Researcher: The target is the adaptor-binding domain (ABD) of the human PI3K catalytic subunit alpha: MPPRILVECLLPNGMIVTLECLREATLITIKHELFKEARKYPLHQLLQDESSYIFVSVTQEAEREEFFDETRRLCDLRLFQPFLKVIEPV

The starting binder is an antibody Fv: VH: EVQLVQSGAEVKKPGSSVKVSCKASGYTFTNLFLHWVRQAPGQGLEWIGEIIPLLDLPKYNQKFKDRATLTVDKSTSTAYMELSSLRSEDTAVYYCARDSVTTFGSILEVWGQGTLVTVSS VL: DIQMTQSPSSVSASVGDRVTITCKASQSIKNGLAWYQQKPGKSPKLLIYKASKLQSGVPSRFSDSGSGTDFTLTISSLQPEDFATYFCQQFYRFPATFGGGTKVEIK

In silico complex, binder last:
């Protein structure tokens, strides 16, 4: 895994934001940077505070996973591709 | 306007294959799950599988895993469902449907018009 | 797989009646339930999904209640356009599964 990774993030308001992340970045850090970037666009008004959301993705085992432990690092998630979706958990 | 437009009705013989298309418009095709569901005449709904075009990664209901193939063509914003080794019990209306932007489940927010596939000798 | 059991299988009702449809999950699905309406010859239409969100254009006479395993769709005052088949669907766990449907028909 290269030291910096482009991660595509899909937000619940339909925005797609691409972030350049350190491989060791935690989900906490990535989520903060994501919502900071989203505030640059008018559609951010449809979003709740970042604490209302979690990341989800597809793992290398082809399983959907909800990442409730946001202290995990990007390099440790075993993502199929560097894609993260943001949802409000059920 | 978000739309899913499916290919026309098909009549097939047992043992053959069918490929149903679903053309999407009005949203970003690559980043939402697209699902396939079928409904036999007078029956309930049965989920076949899903694909998110961004990852080109299908996932199947175990019942259909050996016979169904889900693919996408990103350049035309079109999804395909192919079902092989057809039997008479595969006679059904086949739907494509798009997932919600707010969930990571199988909420079918937008539906295609359906494609009747009839399998008879 | 999570089995969804819907009851009744049909109900005969008159315009203006209150109609209640139930859906039971074989294990907890928390709030992960959606309701669909299907008229003859048409594709299903999303009505309600949990988080109390009516789909755009769905009349307020439709409501749902429940969590965990027991869920109810209510039509407070049945209208002529509401005669249809109604399905519940869980979206909590893979694979998605549907109830068997409830046909609401003219008495």
């Amino acid at each position: 895994m290269p030291p910096r990774i482009l991660v595509e993030c899909l937000l619940p308001n339909g925005m797609i934001v691409t972030l350049e992340c350190l491989r060791e970045a935690t989900l906490i850090t990535i989520k903060h940077e994501l919502f900071k970037e989203a505030r640059k666009y008018p559609l951010h008004q449809l979003l709740q505070d970042e604490s209302s959301y979690i990341f989800v993705s597809v793992t290398q085992e082809a399983e959907r996973e909800e990442f409730f432990d946001e202290t995990r690092r990007l390099c440790d998630l075993r993502l199929f591709q560097p894609f993260l979706k943001v949802i409000e958990p059920v | 306007e978000v739309q899913l437009v499916q290919s026309g009705a098909e009549v097939k013989k047992p043992g053959s294959s069918v490929k149903v298309s679903c053309k999407a418009s009005g949203y970003t095709f690559t980043n939402l799950f697209l699902h396939w569901v079928r409904q036999a005449p007078g029956q309930g709904l049965e989920w076949i599988g899903e694909i998110i075009p961004l990852l080109d990664l299908p996932k199947y209901n175990q019942k259909f895993k050996d016979r169904a193939t889900l693919t996408v063509d990103k350049s035309t914003s079109t999804a395909y469902m192919e079902l092989s080794s057809l039997r008479s019990e595969d006679t059904a209306v086949y739907y494509c449907a798009r997932d919600s932007v707010t969930t990571f489940g199988s909420i079918l927010e937008v539906w295609g018009q359906g494609t009747l596939v009839t399998v008879s000798s | 797989d999570i089995q969804m059991t819907q009851s009744p299988s049909s109900v005969s009702a008159s315009v203006g009646d209150r109609v209640t449809i139930t859906c039971k999950a074989s294990q907890s699905i928390k709030n992960g339930l959606a309701w669909y309406q299907q008229k003859p010859g048409k594709s299903p239409k999303l009505l309600i999904y949990k988080a109390s969100k009516l789909q755009s254009g769905v009349p307020s006479r439709f409501s749902d209640s429940g969590s965990g395993t027991d869920f109810t769709l209510t039509i407070s005052s049945l209208q002529p356009e509401d005669f249809a088949t109604y399905f519940c669907q869980q979206f909590y766990r893979f694979p998605a599964t549907f109830g068997g449907g409830t046909k609401v028909e003219i008495k």

Where do they meet?

Modeller: Every structure and binding effect here is predicted by computer, not measured. The heavy-chain loops cover a face of the target's strands, where hydrophobic L10, V56, V58, F83 and I87 lie among charged E63, R64 and K85. Binder residues carry HC or LC for heavy or light chain, and unprefixed residues are the target's. Numbering is sequential along each chain.

Researcher: HC L54 rests on F83, HC L55 on V58 and Q81, and HC D99 grazes K85. Does predicted binding rise after HC L54I+L55I+D99E?

Modeller: No, it stays about flat, so the start remains the current lead. HC I54 makes a backbone hydrogen bond to Q81, HC I55 meets V58 and F80, and HC E99 forms salt bridges with R64 and K85. HC L57 leaves F80, so gains and losses may cancel.

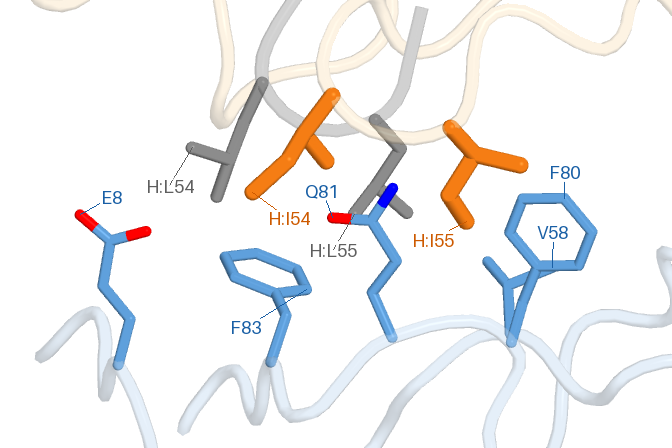
HC L55I and L54I are shown near V58, F80, Q81 and F83, with old side chains gray, new ones orange and target residues blue. Throughout, dashed lines are the polar contacts of just the one model drawn; some don't hold up in repeat predictions, and the text doesn't count them.

Researcher: HC N31 touches L10, while HC F104 nestles among V56, S57, R64, K85 and I87. What is the net effect of HC N31S+F104R?

Modeller: A slight loss in predicted binding. The mutant has no reliable pose, but arginine plausibly suits a partly hydrophobic, positively charged site less than phenylalanine does.

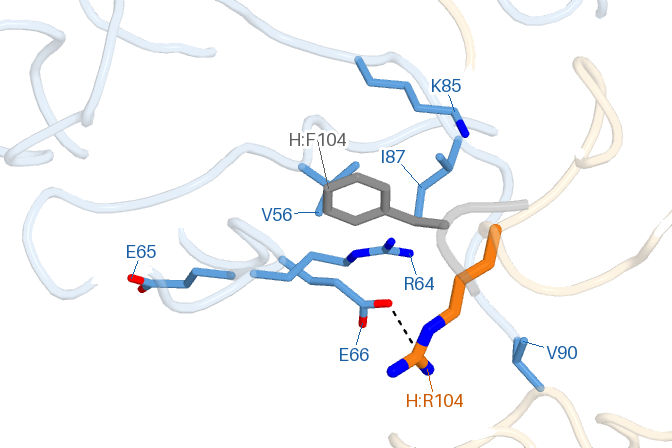
HC F104R is shown with target V56, R64, K85 and I87.

Researcher: HC I52 lies against F83. True or false: HC I52V+F104I, which also removes the ring beside V56 and R64, weakens binding.

Modeller: True, it is predicted to be far weaker. The new contacts are uncertain. Both side chains stay hydrophobic but shrink, so they may leave space unfilled.

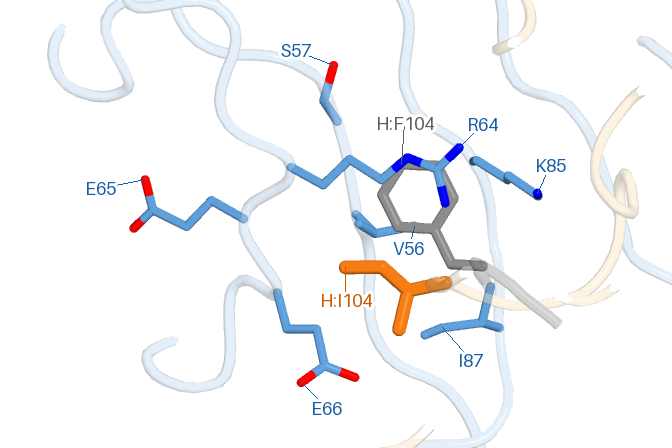
HC F104I is shown with target V56, S57, R64 and I87.

Researcher: Would HC D99W+F104L, replacing the aspartate near K85 and that same ring, count as affinity-maturing?

Modeller: No, it sharply erodes predicted affinity, and no pose is dependable. Leucine may be a poor substitute for a flat ring, though the bulky tryptophan could also be responsible.

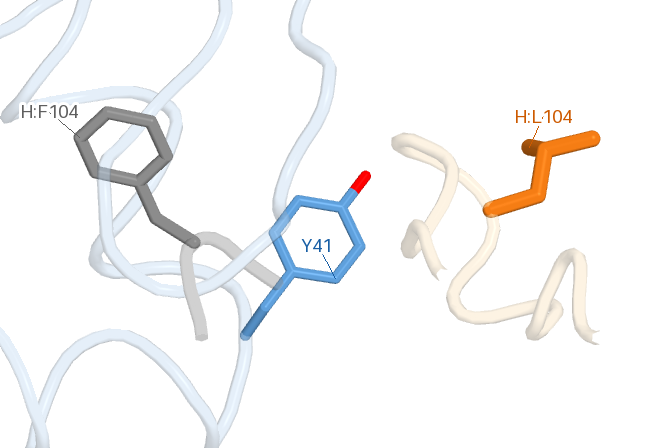
HC F104L is shown near target Y41, with the old binder laid onto the new pose.

Researcher: HC L55 contacts V58 and Q81, and HC V101 only brushes P12 and K85. With HC L55I+V101L, would the complex be more or less stable?

Modeller: More stable in the prediction, and this becomes the current lead. HC I55 sits on V58 and F80, and HC L101 reaches P12 and G14. Leucine's extra reach may help, since HC L55I also appears in the earlier neutral mutant, but neither change is isolated.

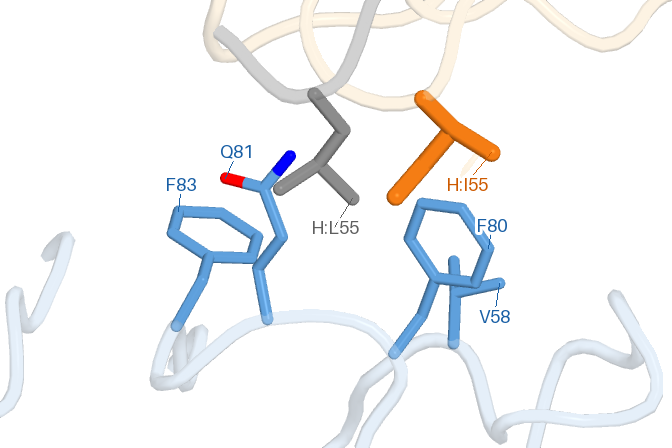
HC L55I is shown with target V58, F80, Q81 and F83.

Researcher: In this lead, HC N31 hydrogen-bonds to E8 and touches F83, HC L57 meets A62, and LC N31 skims V90. Tell me whether HC N31R+L57M + LC N31F improves affinity.

Modeller: No, predicted affinity drops. HC R31 pairs with E8, while the other new residues keep their predecessors' contacts. The salt bridge from HC K59 to E63 disappears and HC F104 loses V58 and K85, which may outweigh the gains.

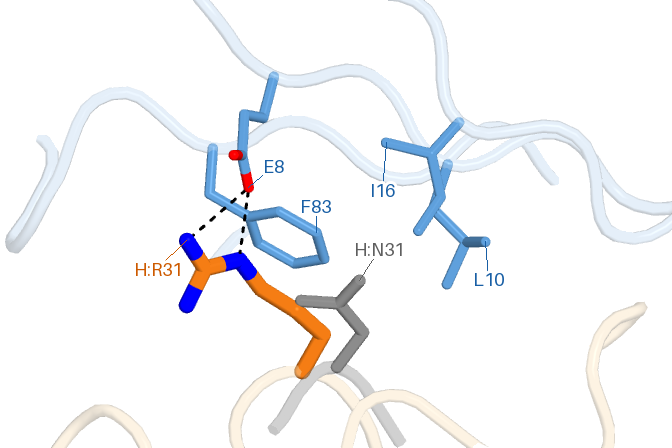
HC N31R is shown with target E8, L10, I16 and F83.

Researcher: The lead's HC F104 contacts V56, S57, V58, R64 and K85, LC N31 is near V90, and LC Y92 has no lasting partner. Does binding rise after HC F104R + LC N31K+Y92L?

Modeller: No, predicted binding falls steeply, with no trustworthy pose. Losing the ring probably contributes, but the earlier mutant with HC F104R suffers only slightly, so the accompanying changes or the different lead may matter too.

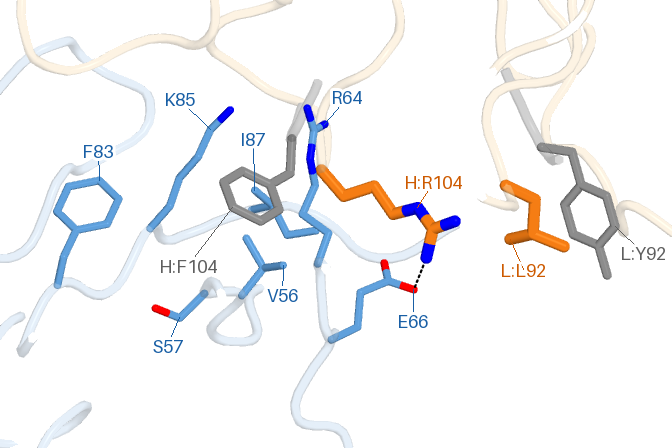
HC F104R and LC Y92L are shown with target V56, R64, K85 and I87.

Researcher: HC K59 and HC D99 form salt bridges with E63 and K85 respectively, and LC N31 grazes V90. What is the net effect of HC K59N+D99Q + LC N31E?

Modeller: A large loss in computed binding. The geometry is unresolved, but neutral amides cannot form either salt bridge, which is a likely cost.

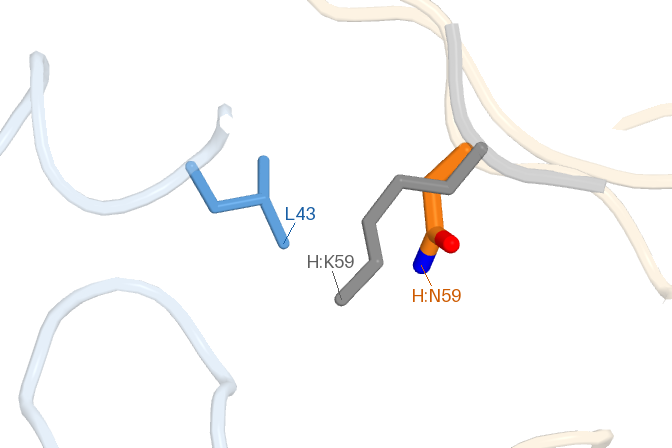
HC K59N is shown near target L43, with the old binder laid onto the new pose.

Researcher: HC E50 pairs with R64, and HC I55 rests on V58 and F80. True or false: HC E50W+I55F makes a weaker binder.

Modeller: True, it is expected to be much weaker. The binder cannot be placed reliably. Tryptophan removes a countercharge for R64, and either larger side chain might crowd the interface.

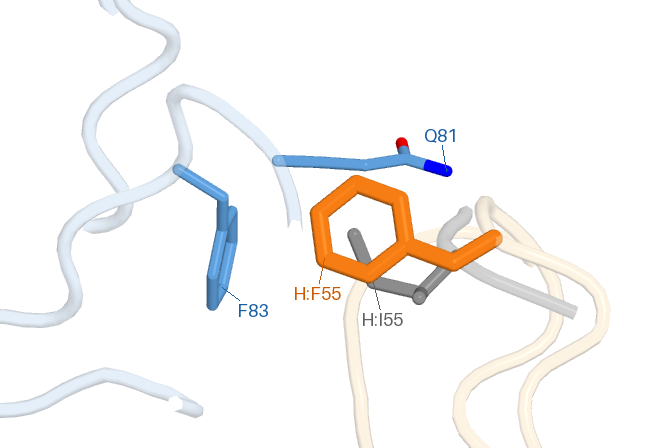
HC I55F is shown near target Q81 and F83, with the old binder laid onto the new pose.

Researcher: HC T103 has a backbone hydrogen bond to K85, and LC G32 hardly reaches V90. Would HC T103Y + LC G32T mature affinity?

Modeller: No, it erodes predicted affinity. Both changes add bulk and might disturb that backbone bond, though there is no firm pose to support this.

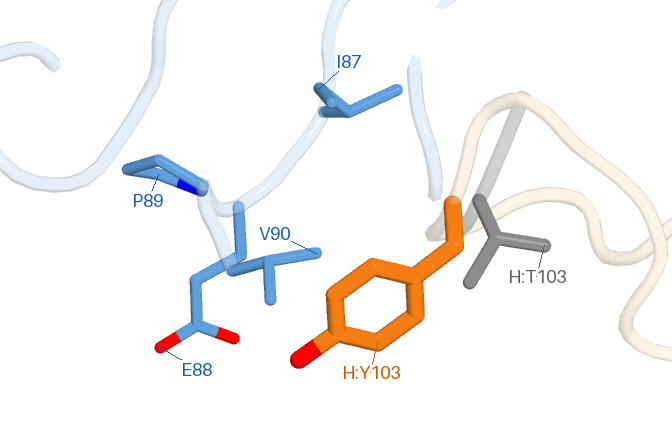
HC T103Y is shown with target I87, E88, P89 and V90.

Researcher: LC K50 hydrogen-bonds to the backbone of E88 and P89 and leans on V90. With HC T103Y + LC K50I, again replacing the threonine by K85, is the complex more or less stable?

Modeller: Far less stable, as modelled, and its arrangement is uncertain. Isoleucine's side chain cannot donate lysine's hydrogen bonds, which may add to any cost of the tyrosine.

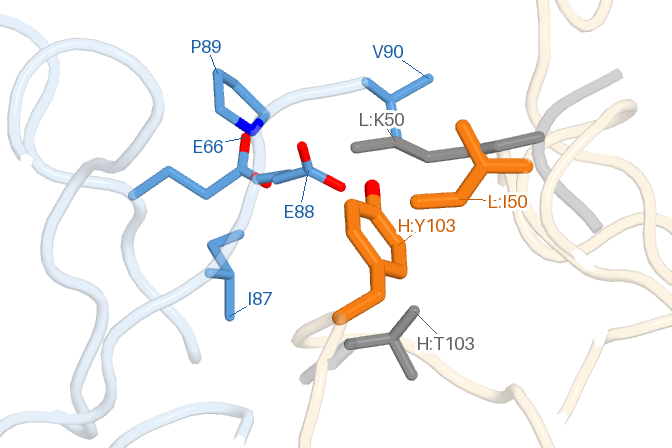
HC T103Y and LC K50I are shown with target I87, E88, P89 and V90.

Researcher: HC N31 contacts E8 and F83, HC D99 pairs with K85, and HC T102 sits on P12. Does HC N31M+D99E+T102V improve affinity?

Modeller: Yes, predicted affinity improves greatly, making this the current lead. HC M31 lies across E8, I16 and F83, HC E99 keeps the K85 salt bridge, and HC V102 stays on P12. HC L101 also gains L10. Flexible methionine and nonpolar valine plausibly suit these largely hydrophobic surfaces, although no single change can take the credit.

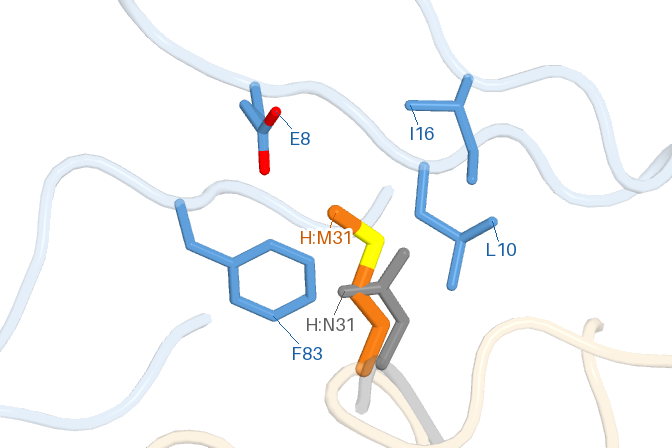
HC N31M is shown with target E8, L10, I16 and F83.

Researcher: HC L54 now touches Q81 and F83, with a backbone hydrogen bond to Q81, and HC V102 covers P12. Determine whether binding rises after HC L54G+V102T.

Modeller: No, it is predicted to fall. HC G54 merely brushes F80, and HC I55 loses V58. HC T102 still meets P12, but with a more polar side chain. Lost leucine packing and the restored hydroxyl could each contribute.

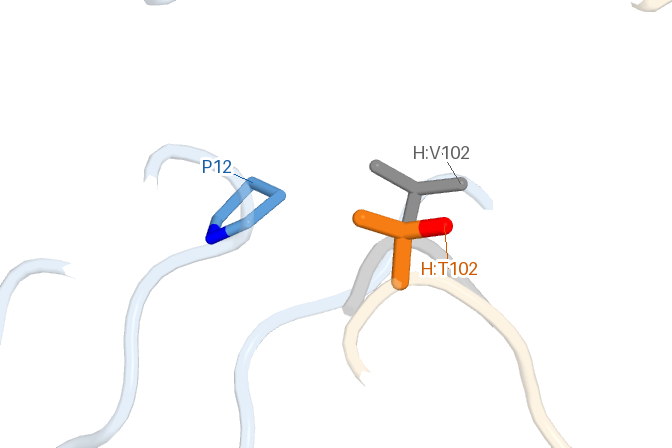
HC V102T is shown with target P12.

Researcher: HC M31 spans E8, I16 and F83, while LC I29 skims V90. What is the net effect of HC M31R + LC I29V?

Modeller: A large loss in predicted binding. HC R31 keeps F83 and forms a salt bridge with E8 but gives up I16, and LC V29 makes no consistent contact. Hydrophobic coverage seems worth more here than an added charge pair, in keeping with the earlier mutant carrying HC N31R.

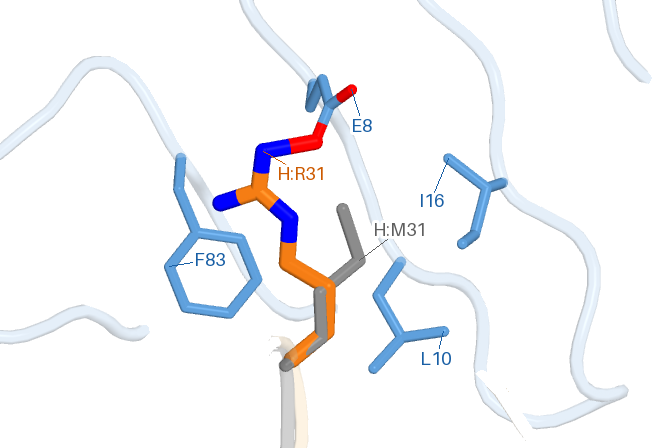
HC M31R is shown with target E8, L10, I16 and F83.

Researcher: LC F94 has no regular target contact. True or false: HC M31S + LC F94Y, removing the same methionine from E8, I16 and F83, weakens binding.

Modeller: True, modelled binding is far weaker. HC S31 retains only F83. LC Y94 hydrogen-bonds to R64, and HC E99 switches from K85 to R64. Serine is probably too short to cover the patch, though the rearranged charges may also matter.

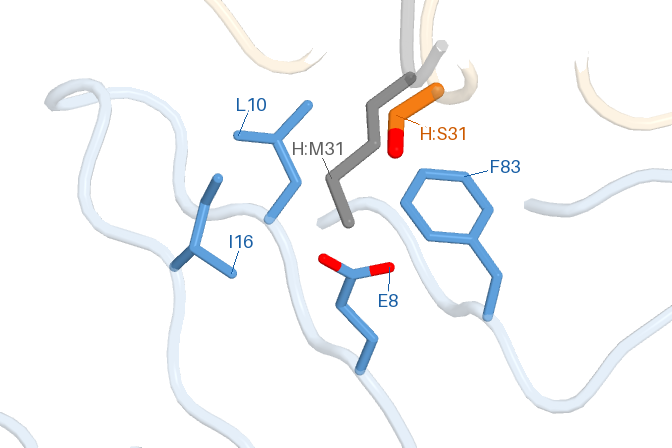
HC M31S is shown with target E8, L10, I16 and F83.

Researcher: HC I52 only grazes F83 in this lead, and HC L57 rests on A62. Would HC I52F+L57F be affinity-maturing?

Modeller: Yes, it strongly matures predicted affinity and becomes the current lead. HC F52 presses against V58 and F83, HC F57 keeps A62, and HC M31 adds L10. The rings likely fill space that the smaller side chains leave open, but their contributions cannot be separated.

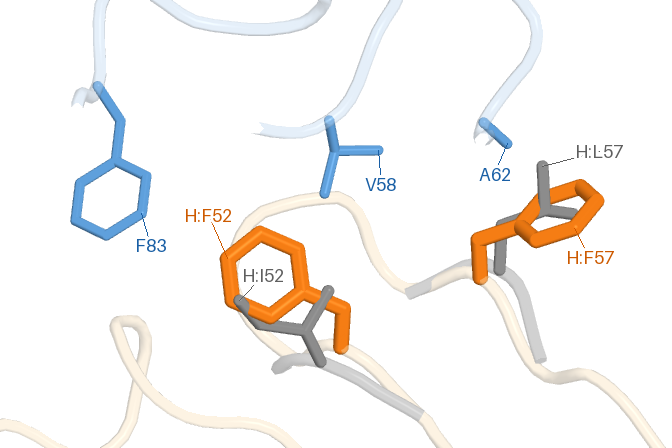
HC I52F and L57F are shown with target V58, A62 and F83.

Researcher: HC M31 now covers E8, L10, I16 and F83, and HC L54 lies on Q81 and F83. Would HC M31W+L54H make the complex more or less stable?

Modeller: Much less stable, by prediction. HC W31 hydrogen-bonds to E8 and touches Q81 and F83, but leaves L10 and I16. HC H54 meets F80 and hydrogen-bonds to Q81, while HC F52 loses F83. The new polar bonds apparently do not repay the lost hydrophobic packing.

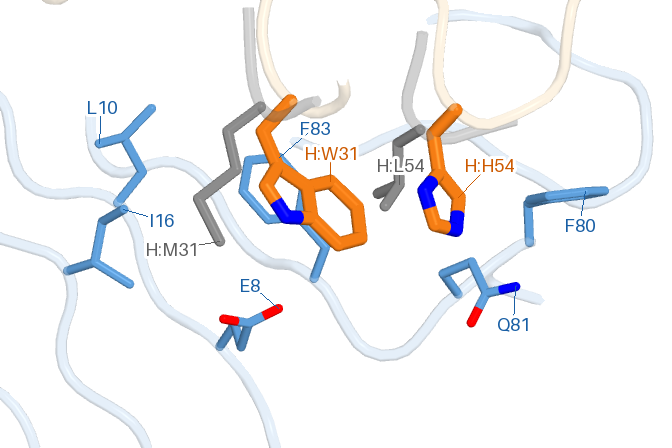
HC M31W and L54H are shown with target E8, L10, I16, F80, Q81 and F83.

Researcher: Which design is best overall?

Modeller: The one carrying HC N31M+I52F+L55I+L57F+D99E+V101L+T102V, with the light chain unchanged. It is predicted to bind far better than the start, and its interface is modelled with confidence. Its sequence is: VH: EVQLVQSGAEVKKPGSSVKVSCKASGYTFTMLFLHWVRQAPGQGLEWIGEIFPLIDFPKYNQKFKDRATLTVDKSTSTAYMELSSLRSEDTAVYYCARESLVTFGSILEVWGQGTLVTVSS VL: DIQMTQSPSSVSASVGDRVTITCKASQSIKNGLAWYQQKPGKSPKLLIYKASKLQSGVPSRFSDSGSGTDFTLTISSLQPEDFATYFCQQFYRFPATFGGGTKVEIK

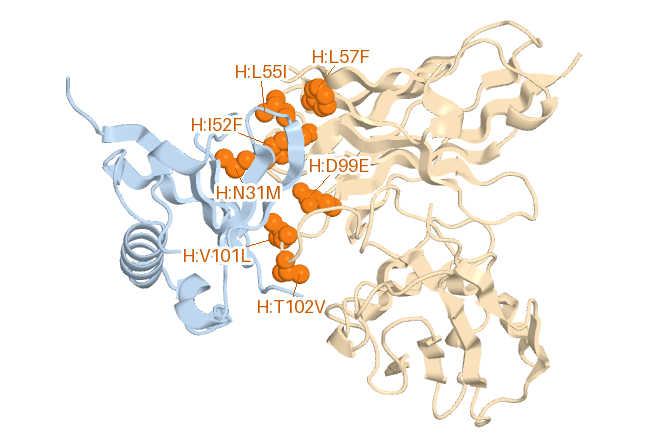
The whole final complex is shown with the target pale blue, the binder pale orange and side chains that differ from the start as orange spheres.

Researcher: What does this target want from a binder?

Modeller: The predictions favor broad hydrophobic coverage, though the changes come in groups and each position's preference is an inference. That means flexible methionine at HC 31 over L10, I16 and F83, and phenylalanines at HC 52 against V58 and F83, HC 57 against A62, and HC 104 among V56, S57, R64 and I87. Aliphatic side chains suit HC 54 and 55, around F80, Q81 and V58, and HC 101 and 102, around L10, P12 and G14.

They also favor keeping matched charges: HC E50 with R64, HC K59 with E63, an acid at HC 99 with K85, and LC K50 and LC K53 near E88. A small residue at HC 103 appears to suit the backbone bond to K85. They argue against replacing the HC F104 ring with an aliphatic or charged side chain, putting arginine, serine or tryptophan at HC 31, neutralizing the established salt bridges, or trading hydrophobic packing for an extra polar bond.